The target was an NAD-dependent epimerase/dehydratase family protein from Antarcticimicrobium luteum.

Target sequence: MSNYNRNLIHEASILRVTNTYRVGQAIKPGFGVIPTLVNALRTGDSFKIFGSGNMQRDYVNVVDVQRAIAAAIDAGGAGVVNIGTGRGTSINELIAEVQELSGRTLNVEYVEADKNEPTYYQLDISRAENALGWKPTVSLREGLTQILGMADLL

Starting nanobody, numbered sequentially along the chain: DVQLVESGGGLVNPGGSLRLSCAASGRTSSIGIMGWFRQAPGKEREFVVAINSQGYTYDAVSLEGRFTISRDNAKNTVYLQINSLRPEDTAVYYCASAQGPLYGDVEDPDDFDYWGQGTLVTVSS

All structures and binding effects here are model predictions, and experiments might show otherwise.

In the first round, the N52Y+D110Y variant was predicted to lose strength against the starting design, which served as the template. Binder N52, in CDR2, had hydrogen-bonded to the backbone of target P29 and rested against target F31. Binder D110, in CDR3, had bonded through its backbone to target K115. With tyrosines at both positions, no reliable binding arrangement emerged. A large ring may have fitted poorly in place of the small amide at 52, but the two replacements were not tested separately.

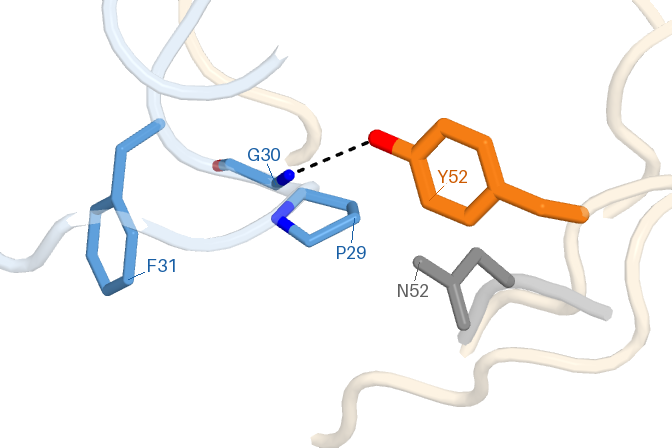
N52Y beside target P29, G30 and F31, with the old side chain gray, the new one orange and target residues blue. Throughout, dashed lines are the polar contacts of just the one model drawn; the text counts only contacts that most of the models share.

L102G, in CDR3, was expected to come out behind the template. The leucine had only grazed target V33, yet the glycine variant could not be placed on the target with confidence. So faint a contact hardly explained the loss. Glycine allows the backbone much more freedom and may have loosened the loop.

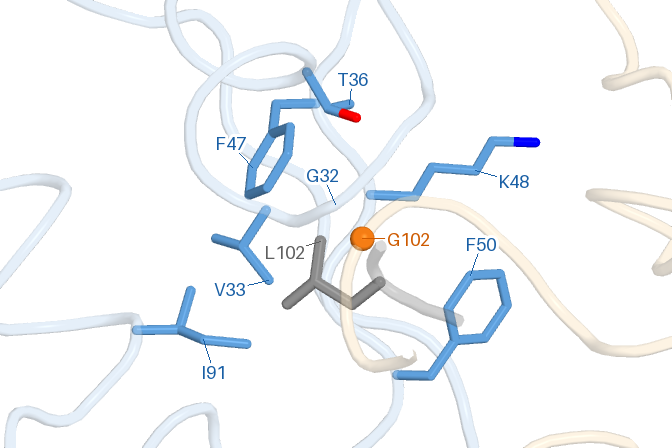
L102G among target G32, V33, T36, F47 and F50.

With D111N+D113E, modelled binding deteriorated. In CDR3, D111 had lightly touched target R57 and K115, while D113 had formed a salt bridge with K115 despite the nearby like charge of target D114. The variant had no dependable pose. Removing an acid near basic residues or lengthening the salt-bridging side chain could each have been responsible.

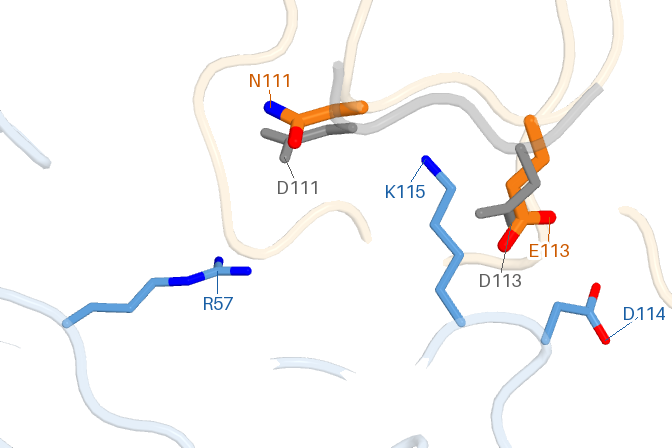
D111N+D113E near target R57, D114 and K115.

In the predictions, L102F+E107K appeared to compromise binding. Binder L102 had made only its faint contact with target V33, and E107, also in CDR3, had no steady partner. The variant's position on the target was again uncertain, so the effect of the added bulk could not be distinguished from that of the charge reversal.

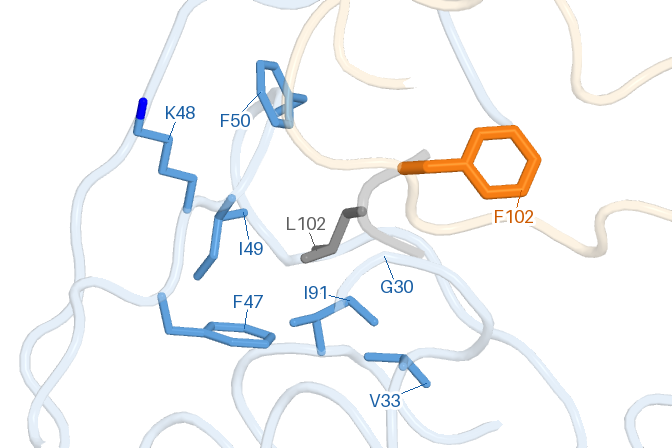
L102F laid onto the template's pose, near target G30, V33, F47 and F50.

The computed verdict on D111E was improved binding. Where the aspartate had merely brushed target R57 and K115, the glutamate formed a salt bridge with R57, perhaps helped by its longer reach. The whole pose also shifted. Binder Y56 came to lie against target K28, while binder R27 and Q99 lost their contacts with target D114. This variant became the template.

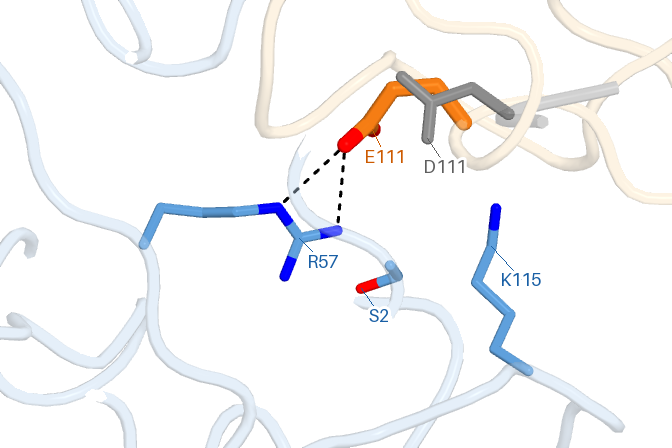
D111E with target S2, R57 and K115.

The interaction made by the Y58E+E107H variant was predicted to gain strength. In CDR2, Y58 had leaned on target F31. The glutamate kept that contact and added packing and a salt bridge with target K28. H107 gave up the salt bridge that E107 had by then formed with target R6. Meanwhile, binder Y103 lost a hydrogen bond to the backbone of target F50 but gained a backbone bond with target V33 and packed against T36 and F47. The new charge pair was a plausible contributor, although neither replacement was isolated. Both were carried forward.

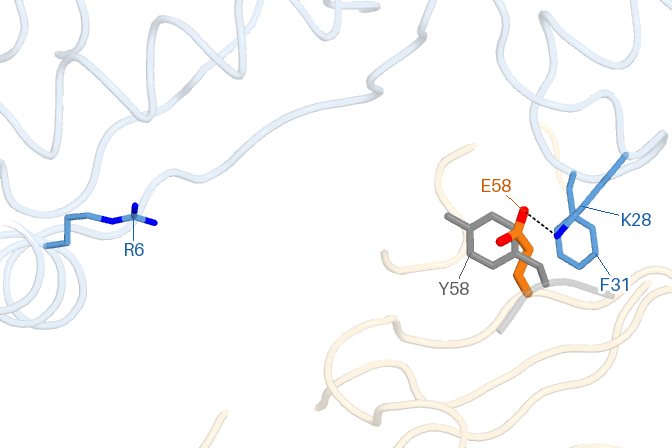
Y58E with target R6, K28 and F31.

L102F, now tested alone, was expected to fall behind the template. In the current pose, the backbone of L102 hydrogen-bonded to the backbones of target G30 and G32. Phenylalanine left only glancing contacts there, and neighboring binder P101 exchanged its contact with target G30 for one with K48. The ring probably kept the two main chains from approaching closely enough to pair.

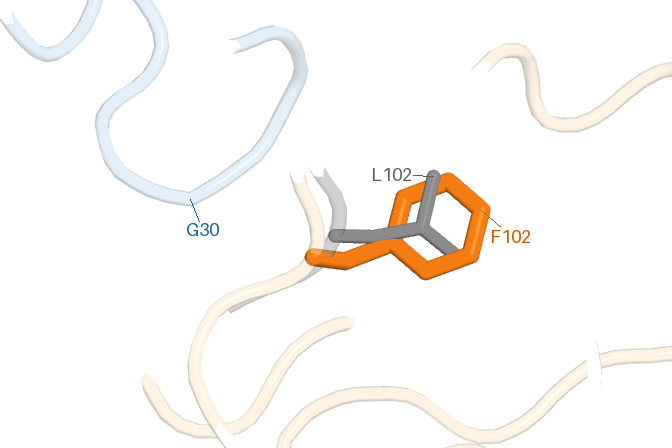
L102F next to target G30.

With Y56F+E58D, computed binding held steady. Binder F56 still lay against target K28 and P29 but lacked the tyrosine's contact with F31. The shorter D58 retained the K28 salt bridge and the F31 contact. Elsewhere, binder Y103 lost contacts with target V33 and T36, while binder R27 and Q99 gained contacts along target E112 to D114. These changes may have offset one another, and the template was kept.

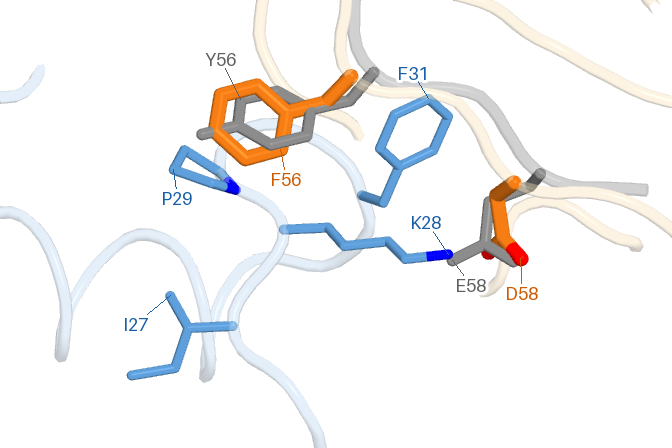
Y56F+E58D beside target K28, P29 and F31.

L102Q+Y114R appeared neutral in the predictions. Binder Q102 preserved the backbone bonds to target G30 and G32, suggesting that a flexible polar side chain could stand in for leucine. Neither tyrosine nor arginine at binder position 114 engaged the target steadily. Neither replacement was retained.

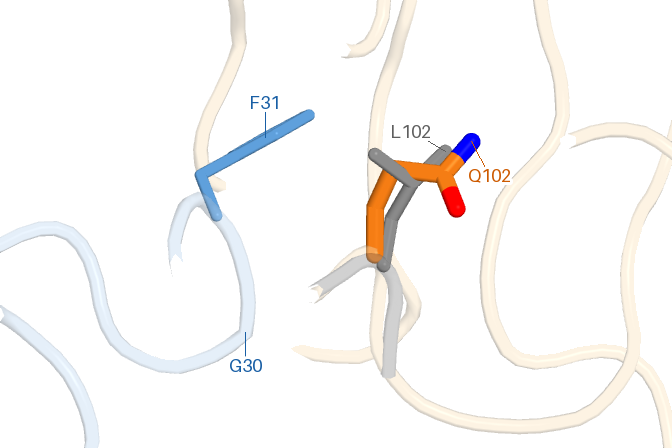
L102Q beside target G30 and F31.

For I33V, in CDR1, the predicted verdict was improved binding. Isoleucine and valine both packed against target F31, so the smaller branched side chain sufficed to meet the ring. Binder Y103 lost its contact with target I91, and binder V106 lost its contact with F31. These contacts did not explain the gain. The variant became the template.

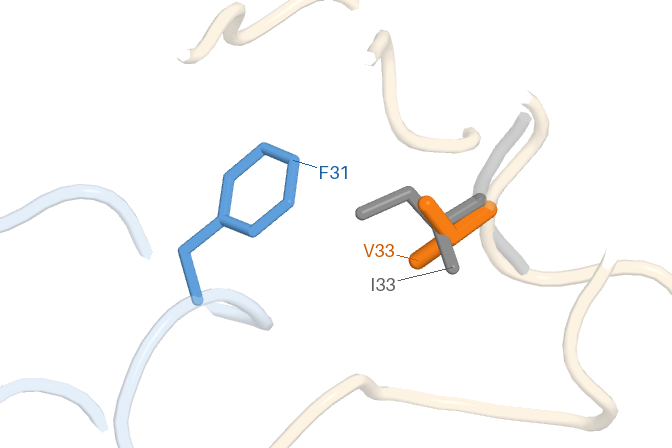
I33V against target F31.

The D105N variant was predicted to bind less strongly than the template. In CDR3, D105 had scarcely touched target N19, whereas N105 made a backbone hydrogen bond to it. Binder Y103 left target T36 and picked up contacts with F50, M55 and I91. The lost charge or the altered seating of Y103 may have mattered, but the added contacts evidently did not ensure a better result.

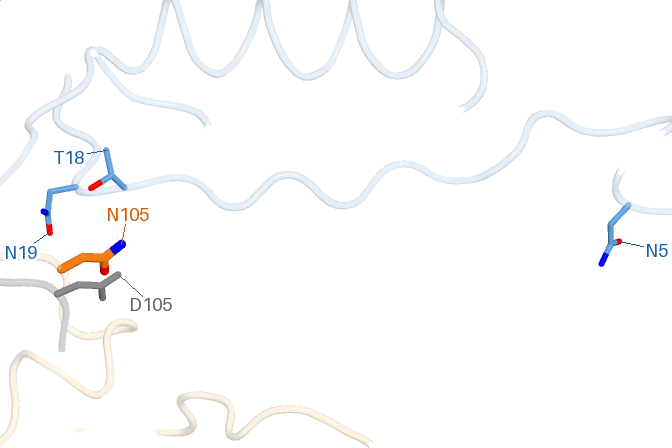
D105N near target N5, T18 and N19.

T57D, in CDR2, was expected to come out level with the template. Both threonine and aspartate hydrogen-bonded to target K28 through the binder backbone, which probably left the side chain little influence. The added acid formed no salt bridge, and T57 stayed.

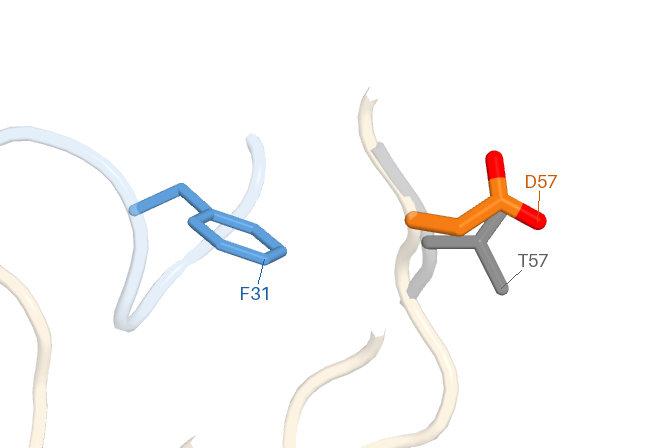
T57D with target F31 nearby.

With D110S, modelled binding was essentially unchanged. By this stage binder D110 only skimmed target M1 and S2, and the serine found no lasting partner. Binder Q54 gained a hydrogen bond to the backbone of target P29 without evident benefit. Position 110 seemed peripheral in this pose, and the template stood.

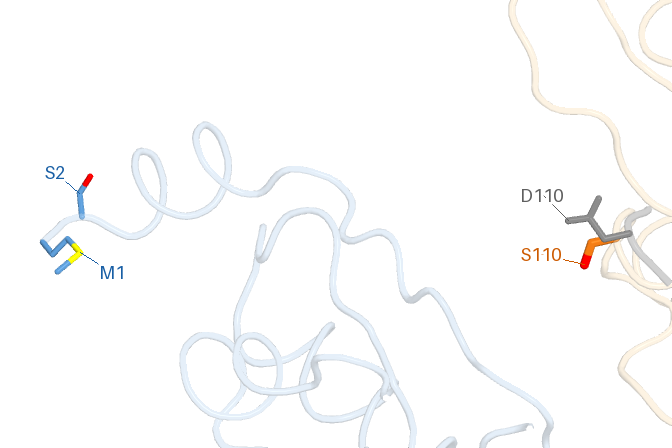
D110S near target M1 and S2.

E58Y+E111D, which restored two starting residues, appeared to compromise predicted binding. Binder Y58 kept the contact with target F31 but lost the packing and salt bridge with K28. Binder D111 still bridged to target R57, showing that either acid could reach it in this setting. The missing K28 interaction was therefore the likelier cause, though the shorter acid at 111 may have contributed.

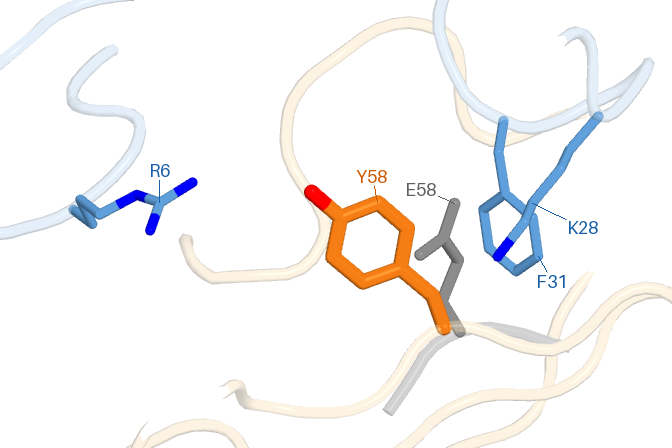
E58Y with target R6, K28 and F31.

The computed verdict on S30K+L102V was improved binding. In CDR1, S30 had made only marginal contact with target F50. The long lysine lay against that ring and hydrogen-bonded to the backbone of target E112. Binder V102 kept the backbone bonds to target G30 and G32, and binder V106 returned to F31. Lysine's reach and valine's preference for an extended backbone could both have helped, and the pair entered the template together.

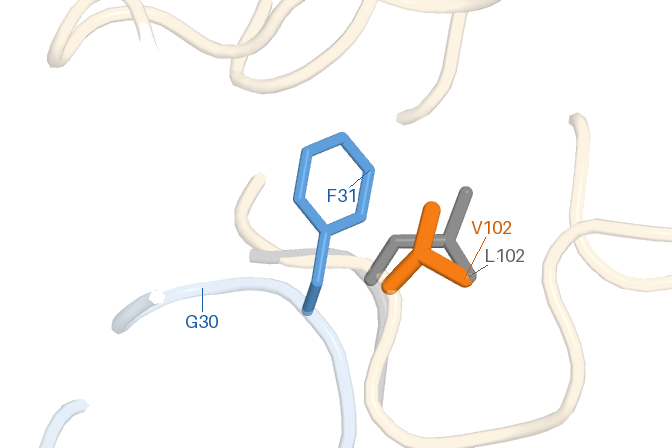
L102V beside target G30 and F31.

The interaction made by the G104H+E111A variant was predicted to be far weaker than the template's. Binder G104 had lightly touched target N19, G32 and R57. The histidine packed against R57 and hydrogen-bonded to it, but A111 abandoned the salt bridge to that same arginine. Binder K30 also lost its packing on target F50, and the backbone bonds from binder Q99 to target K115 and from binder D105 to target N19 disappeared, although Q99 gained packing contacts. Loss of the charge pair, crowding at the former glycine, or both could have caused the large decline.

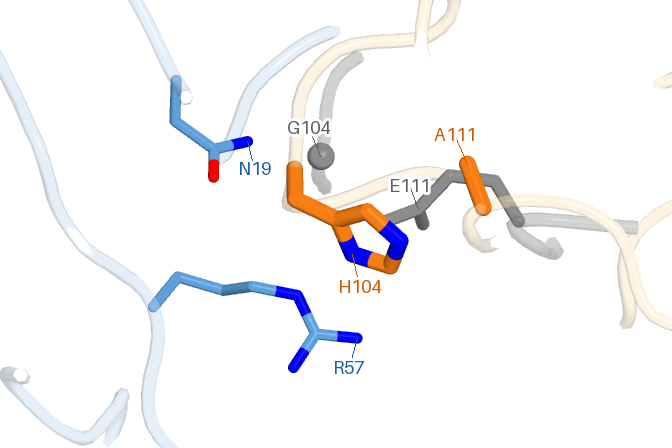
G104H+E111A with target N19 and R57.

The best design carried S30K+I33V+Y58E+L102V+E107H+D111E. It was predicted to bind far better than the starting nanobody, with a confidently modelled interface.

Final sequence: DVQLVESGGGLVNPGGSLRLSCAASGRTSKIGVMGWFRQAPGKEREFVVAINSQGYTEDAVSLEGRFTISRDNAKNTVYLQINSLRPEDTAVYYCASAQGPVYGDVHDPDEFDYWGQGTLVTVSS

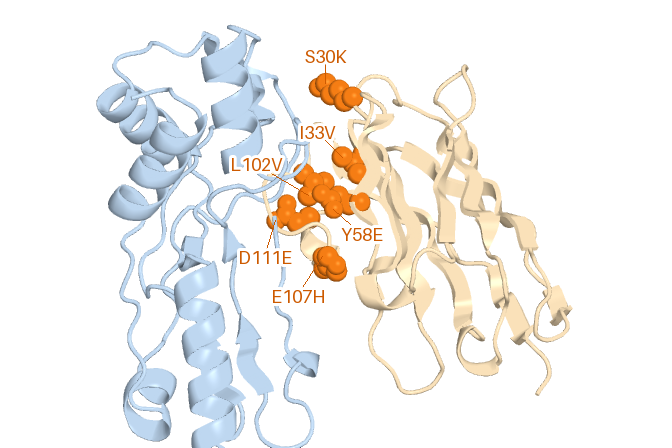
The final complex, with the target pale blue, the binder pale orange and side chains that differ from the start shown as orange spheres.

Overall, the predictions favored a binder that enclosed the target loop from K28 to G32. Target F31 was met by compact nonpolar residues at binder positions 33, 50 and 106, together with N52, Y56 and E58. Binder position 102 needed a side chain compatible with backbone pairing to target G30 and G32, such as valine, leucine or glutamine. Beside it, the ring of binder Y103 covered target V33, T36 and F47, while binder P101 and K30 met target F50.

Around this core, the models favored acids facing the target's basic residues: binder E58 for K28, E111 for R57 and D113 for K115. Binder positions 57 and 110 tolerated the small polar replacements tried. The predictions argued against glycine or phenylalanine at 102 and asparagine at 105. More tentatively, since these changes came in pairs, they also disfavored removing the acid at 58 or 111 and adding bulk at 52 or 104.